Client: How does a binder grip a site that mixes greasy side chains and an exposed strand backbone with several positive charges? The target is ferrous iron transport protein A from unclassified Spirochaetota, and the binder is a nanobody.

Target: MEQCMNHLSNIDGLRLTDSSSGSVVRVERFSGGEKLRDKLLSMGLLPGKDIEVISVRKNGPVIVKINDTRIVIGHGMASKIVISPVQN

Starting nanobody: EVQLVESGGGLVQAGDSLRLSCTASGRTSSIFLMAWFRQAPGKEREFVSVILPSYGITDYADSVRGRFSISADSAKNTVYLQMNSLKPEDTAVYYCAVALGYSEIGLVEEDDMDHWGQGTQVTVSS

The two are predicted to dock like this:
Amino acid sequence: MEQCMNHLSNIDGLRLTDSSSGSVVRVERFSGGEKLRDKLLSMGLLPGKDIEVISVRKNGPVIVKINDTRIVIGHGMASKIVISPVQN
Amino acid sequence: EVQLVESGGGLVQAGDSLRLSCTASGRTSSIFLMAWFRQAPGKEREFVSVILPSYGITDYADSVRGRFSISADSAKNTVYLQMNSLKPEDTAVYYCAVALGYSEIGLVEEDDMDHWGQGTQVTVSS
């Protein structure tokens, strides 16, 4: 068992920047400060919410879709959004 | 200081194709995304398609996905909307819009666009 790599990966969790285009992911938590958390919550990025990842690119912005609204999230902010995979 | 000019609209029959163009001028290096919106008579302006030219990222409203295609020619500062298999419900004034940048996060919504073109009419008869 590859304890070291798997353990570190599980502790840090997957980030929105690690997701795949066309996938659905669940928002788990935010690793940023209070202002960043408040901004994300106001946009509908709530812990426990499933969101559709429209596009993700290496070192580029991420586009997600929530309730038919497209949200463009800069790479830095997207890297602070912890997600888990959902179906498909 | 960014100016947008749409062209390519017209009257066509259901099933036809049209290509819209949106050419940007002025300080175009600050453009982060370009989008197409449309407004049918008596309805609110709605999102159609978006492109982030520097990243090659595109998206479409569900009502046009598979029929419309957005592309960019960076050398000409022009974005195209290829509209295939047109339906009467596609009848609208089509507007090109740009957002100059999002600091960290933003919506692809009418109120979040910085500059708008004057619009071009597309009419699809049955």

Consultant: Every structure and outcome here is a model's prediction, untested by experiment. Numbering is sequential along each chain, with no antibody scheme.

The binder's CDR3 loop hydrogen-bonds backbone to backbone with the target's Arg70, Val72 and Gly74, and sets Ile105 between that strand and the helical residues Lys39, Met43 and Met77. CDR2 lies against the target's Arg57, Gly60, Pro61 and Ile63. The binder's Asp59 and Asp62 form salt bridges with the target's Arg70 and Lys65, respectively. Each step mutates the incumbent, the best design so far, and is compared with it.

Client: What does D59Q/E104M/I105L do, across CDR2 and CDR3?

Consultant: It ranks far worse, and the model cannot place it reliably. It removes the charge facing the target's Arg70, replaces the glutamate against Met77 and reshapes the side chain between helix and strand. The blame cannot be divided from this step.

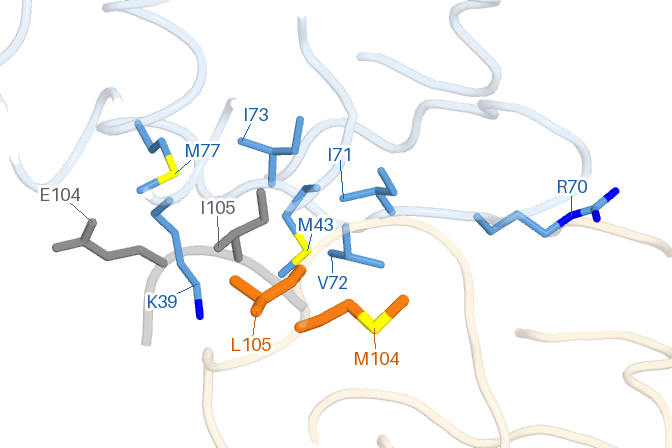
I105L and E104M overlaid on the earlier pose near the target's Met43, Ile73 and Met77, with old side chains gray, new ones orange and target residues blue. Only one of the repeated predictions is pictured each time, with dashes for its possible hydrogen bonds; some don't hold up in repeat predictions, and the text doesn't count them.

Client: What about L107K, in CDR3?

Consultant: This is a better predicted binder and becomes the incumbent. Leucine touches the target's Met43 and Ile71, while lysine touches Met43 and Thr69. The position may be partly exposed, suiting a chain that packs with its carbons and leaves its charge in water.

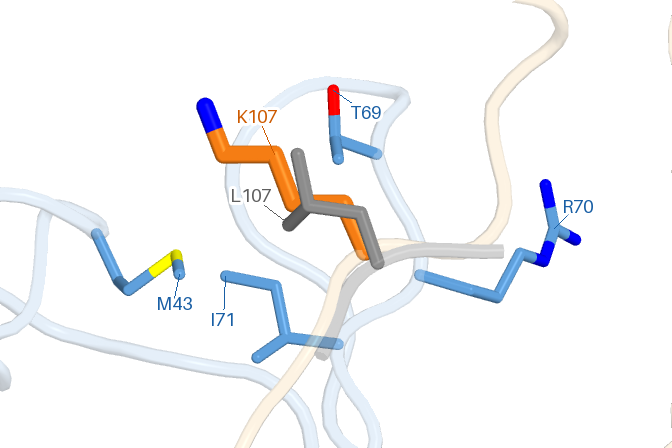
L107K beside the target's Met43, Thr69 and Ile71.

Client: And F32G, in CDR1?

Consultant: It is predicted to weaken binding. The phenylalanine rests on the target's Val72, and glycine has no side chain to offer. The binder's Leu52 picks up Val72, but apparently cannot make up for the ring.

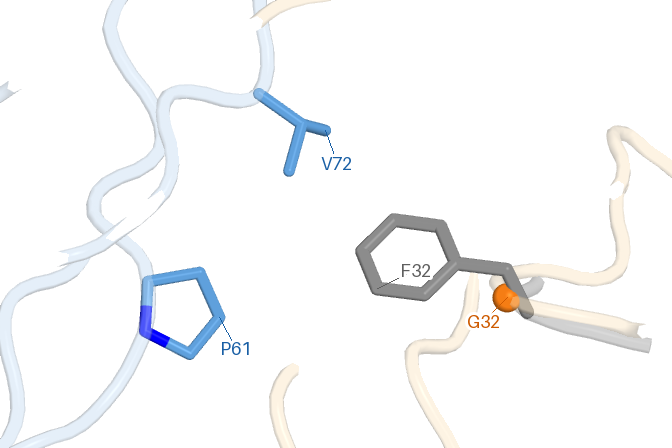
F32G near the target's Pro61 and Val72.

Client: How does G56R fare, in CDR2?

Consultant: It is predicted to be neutral, so the incumbent stays. Glycine's backbone hydrogen bond to the target's Arg57 gives way to a glancing contact, while the binder's Phe32 gains Pro61. The new side chain probably points into solvent.

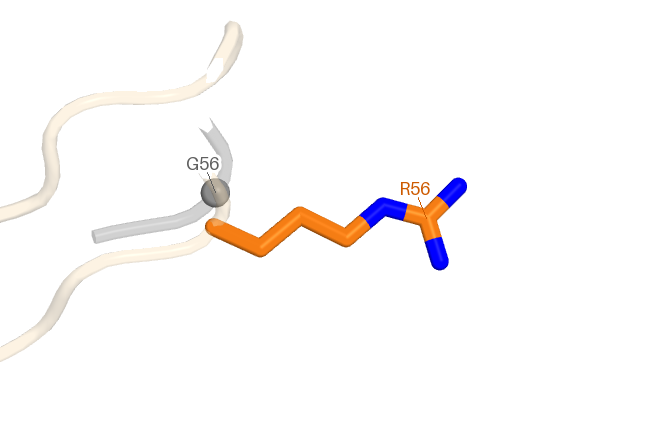
G56R, with no target residue near enough to draw.

Client: What happens with K107Y?

Consultant: It ranks worse. Tyrosine keeps lysine's contacts with the target's Met43 and Thr69 and adds Ile71, so the contacts do not explain the drop. Since leucine also trails lysine, flexibility or charge may matter more here than hydrophobic bulk.

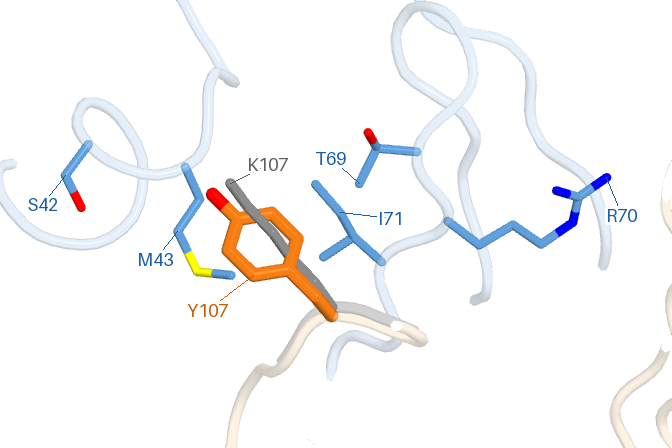
K107Y beside the target's Met43, Thr69 and Ile71.

Client: And I105L by itself?

Consultant: The result is a poorer predicted binder. Both isomers reach the target's Lys39, Met43, Ile73 and Met77, but leucine trades Ile71 on the strand for Leu40 on the helix. Isoleucine branches closer to the backbone, which may fit this pocket better and favor an extended chain.

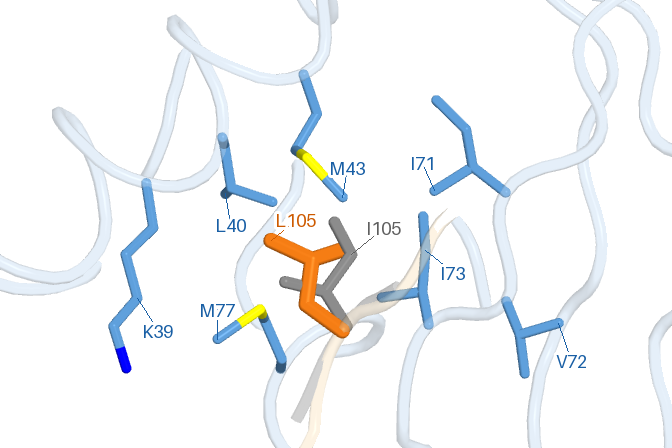
I105L among the target's Leu40, Met43, Ile71 and Ile73.

Client: What comes of Y55H/I57R/Y102W, in CDR2 and CDR3?

Consultant: It is predicted to be strongly deleterious, and no dependable pose emerges. In the incumbent, Tyr55 covers the target's Gly60 and Pro61, Ile57 meets Arg57, Pro61 and Ile63, and Tyr102 lies by the strand. An arginine facing the target's Arg57 could be repelled, but no mutation is isolated.

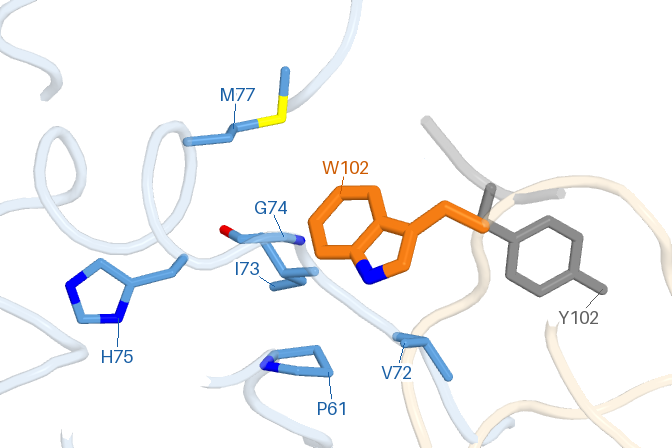
Y102W overlaid on the earlier pose near the target's Val72, Ile73 and Gly74.

Client: What about G106F, in CDR3?

Consultant: It is predicted to strengthen binding and joins L107K in the incumbent. The backbone hydrogen bond to the target's Val72 persists, with no steady packing by the new ring. The binder's Leu52 takes over from Phe32 on Val72, and Gly56 loses its bond to the target's Arg57. These shifts do not explain the gain, though replacing a flexible glycine may steady the strand pairing.

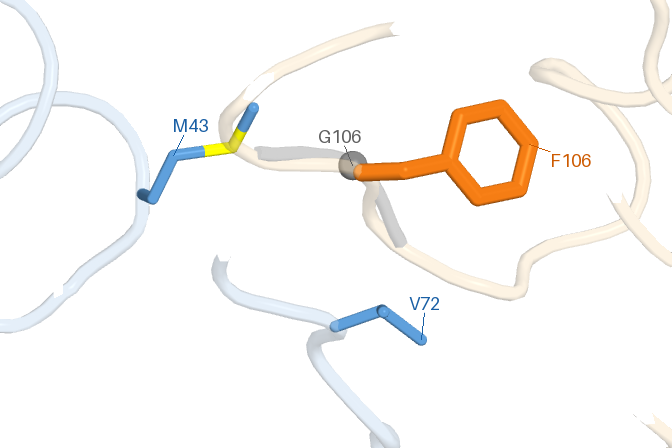
G106F near the target's Met43 and Val72.

Client: How does F32Y compare?

Consultant: It ranks about the same and is not kept. Phe32 now only grazes the target's Val72, whereas tyrosine packs against it. The binder's Gly56 regains its bond to Arg57, and its Asp62 pairs with Arg70, without net benefit. Either ring seems acceptable.

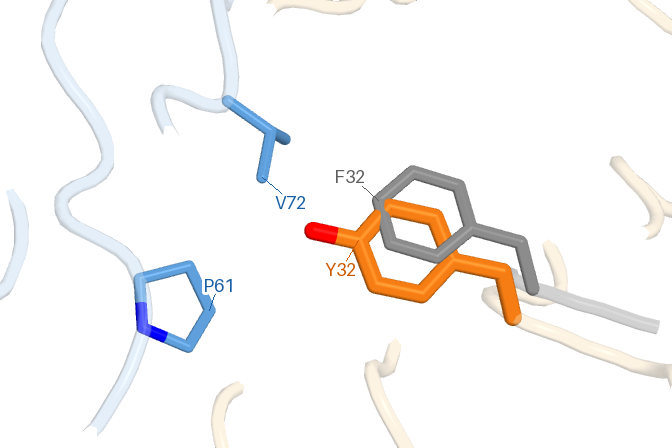
F32Y near the target's Pro61 and Val72.

Client: And D59G, in CDR2?

Consultant: The mutation is predicted to be neutral, leaving the incumbent in place. Aspartate's salt bridge to the target's Arg70 disappears, along with most of its packing on Ile54. However, the binder's Asp62 now pairs with Arg70, and its Ile57 and Thr58 engage the target's Ser55. Those replacements may offset the loss.

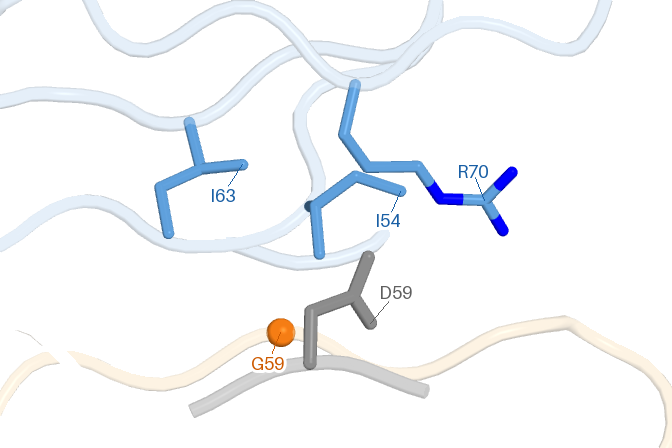
D59G near the target's Ile54, Ile63 and Arg70.

Client: What does E104H do, in CDR3?

Consultant: It makes a poorer predicted binder. Glutamate packs on the target's Met77 and hydrogen-bonds to its backbone. Histidine does neither, keeping only the main-chain bond to Gly74, and the binder's Glu109 also lets go of Thr69. A carboxylate is well suited to accepting a bond from a backbone amide, which may be what histidine misses.

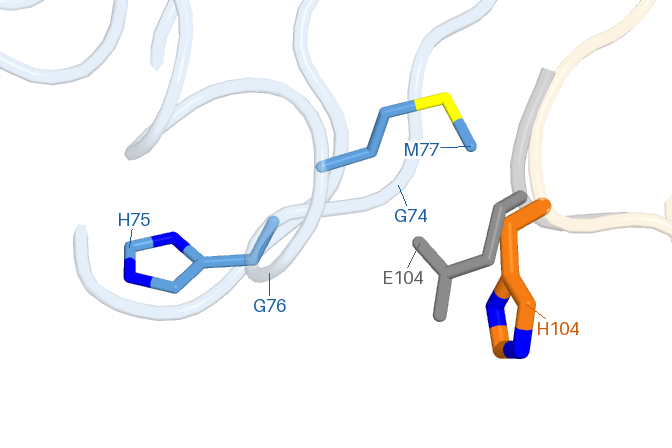
E104H beside the target's Gly74 and Met77.

Client: And F32L/E104D/F106Y, across CDR1 and CDR3?

Consultant: It ranks far worse, and the nanobody docks differently. Leu32 now lies on the target's Pro61 and Val72 through Gly74. Asp104 leaves Gly74 and Met77 to brush Met43 and Thr69 through Ile71, while Tyr106 loses the Val72 bond and merely skims Arg70. The strand pairing is disrupted, but no single mutation can be blamed.

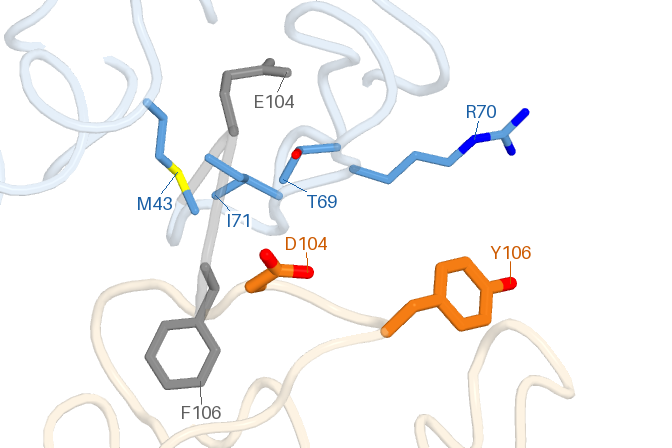
E104D and F106Y, with the old binder overlaid on the new pose, near the target's Met43, Arg70 and Ile71.

Client: What about F32Y/Y55R/E109F, with a mutation in each CDR?

Consultant: This is a far poorer predicted binder, with no trustworthy pose. F32Y alone is neutral, so suspicion falls on the other mutations or the combination. Tyr55 normally covers the target's Gly60 and Pro61 and bonds to Arg57 through the backbone, while Glu109 bonds to Thr69. An arginine at 55 would bring positive charge near Arg57.

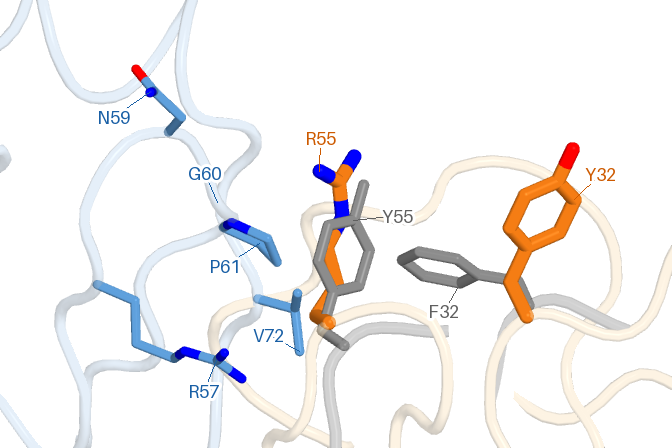
Y55R and F32Y overlaid on the earlier pose near the target's Arg57, Pro61 and Val72.

Client: How does G56K fare?

Consultant: Its predicted binding is essentially unchanged, and it is not adopted. Where glycine hardly touches the target's Arg57, lysine makes a backbone hydrogen bond to it. As with arginine, the side chain seems to contribute little.

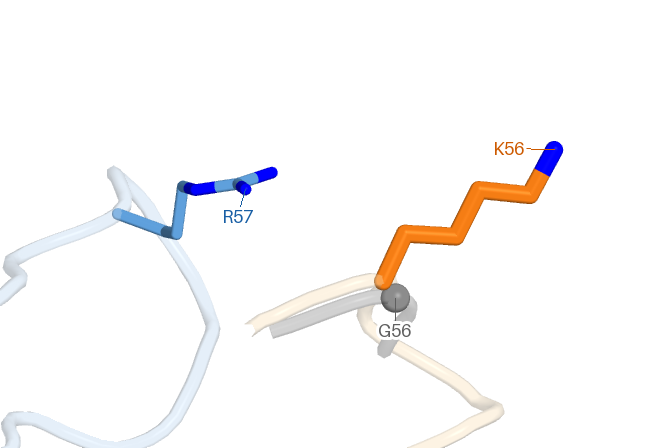
G56K near the target's Arg57.

Client: What happens with E104W?

Consultant: It is predicted to be deleterious. Tryptophan keeps the Gly74 bond and Met77 packing, and reaches the target's Leu36, Lys39 and Leu40. But the bond to Met77's backbone goes, and the binder's Leu52 leaves Val72. The extra hydrophobic contact apparently does not repay those losses.

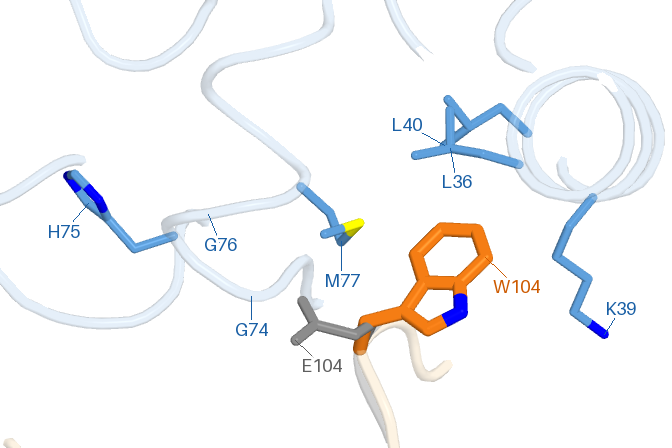
E104W among the target's Leu36, Lys39, Leu40 and Met77.

Client: And E104L?

Consultant: It ranks worse. Leucine also retains the Gly74 bond and Met77 packing, and the binder's Phe32 and Lys107 gain Val72 and Ile71, respectively. Histidine, tryptophan and leucine all lack glutamate's bond to the Met77 backbone, suggesting that this bond, or the charge itself, matters.

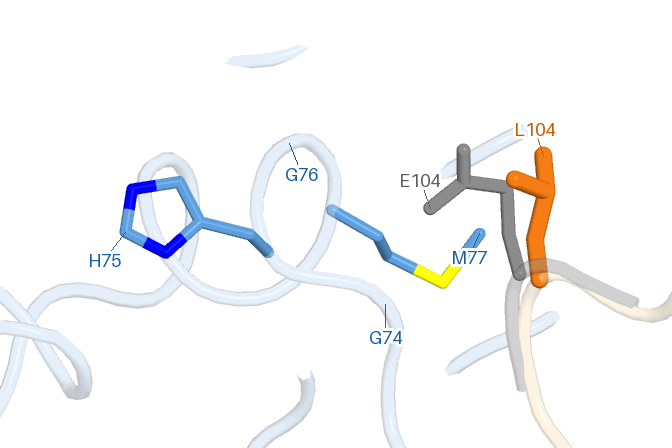
E104L beside the target's Gly74 and Met77.

Client: What does G56Y/Y102F/E109R do, in CDR2 and CDR3?

Consultant: It is predicted to be beneficial and becomes the incumbent. Tyr102 only skirts the target's Gly74, whereas phenylalanine packs along Val72, Ile73 and Gly74. Tyr56, like glycine, scarcely meets Arg57. Arg109 gives up glutamate's hold on Thr69, and the binder's Lys107 gains Ile71. Dropping the hydroxyl at 102 may let the ring settle onto a nonpolar surface, but the credit belongs to the set.

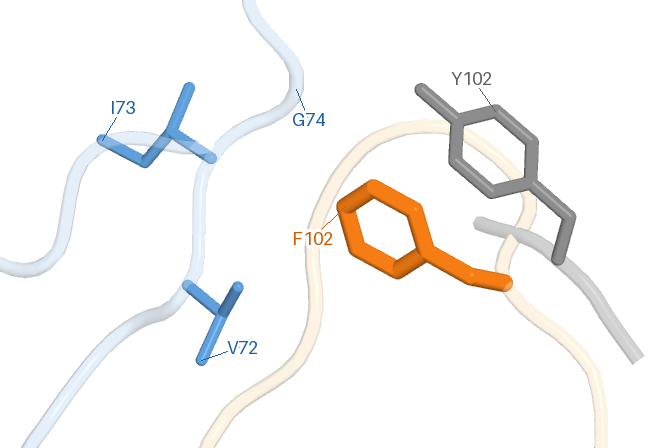
Y102F beside the target's Val72, Ile73 and Gly74.

Client: Which design comes out best overall?

Consultant: The one carrying G56Y/Y102F/G106F/L107K/E109R. It ranks far better than the start, and its interface is predicted with confidence.

Final nanobody: EVQLVESGGGLVQAGDSLRLSCTASGRTSSIFLMAWFRQAPGKEREFVSVILPSYYITDYADSVRGRFSISADSAKNTVYLQMNSLKPEDTAVYYCAVALGFSEIFKVREDDMDHWGQGTQVTVSS

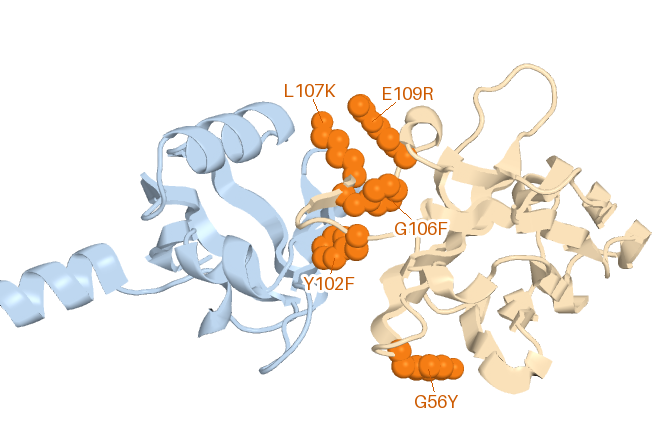
The final complex, with the target pale blue, the binder pale orange and side chains that differ from the start as orange spheres.

Client: So what does this target want from a binder?

Consultant: The predictions favor a CDR3 whose backbone pairs with the target's Arg70, Val72 and Gly74, here through Val108, Phe106 and Glu104. On the binder, they prefer isoleucine at 105 for the pocket lined by Met43, Ile71, Ile73 and Met77, and glutamate at 104 beside Met77. Phenylalanine beats glycine at 106, and flexible lysine beats leucine or tyrosine at 107.

Around the target's Val72, they favor an aromatic ring at binder position 32, and the best design adds Phe102. It also keeps Tyr55 and Ile57 against the target's loop around Pro61, and acidic partners for Arg70 and Lys65, although Asp59 is dispensable, perhaps because Asp62 can stand in. Position 56 is tolerant, and the best design does without Glu109's bond to Thr69.

The predictions argue against stripping the ring from 32, putting leucine at 105, or trading Glu104 for a ring or a greasy side chain. Arginine at 55 or 57 is suspect, though seen only in combinations. More contact alone is no sign of stronger predicted binding.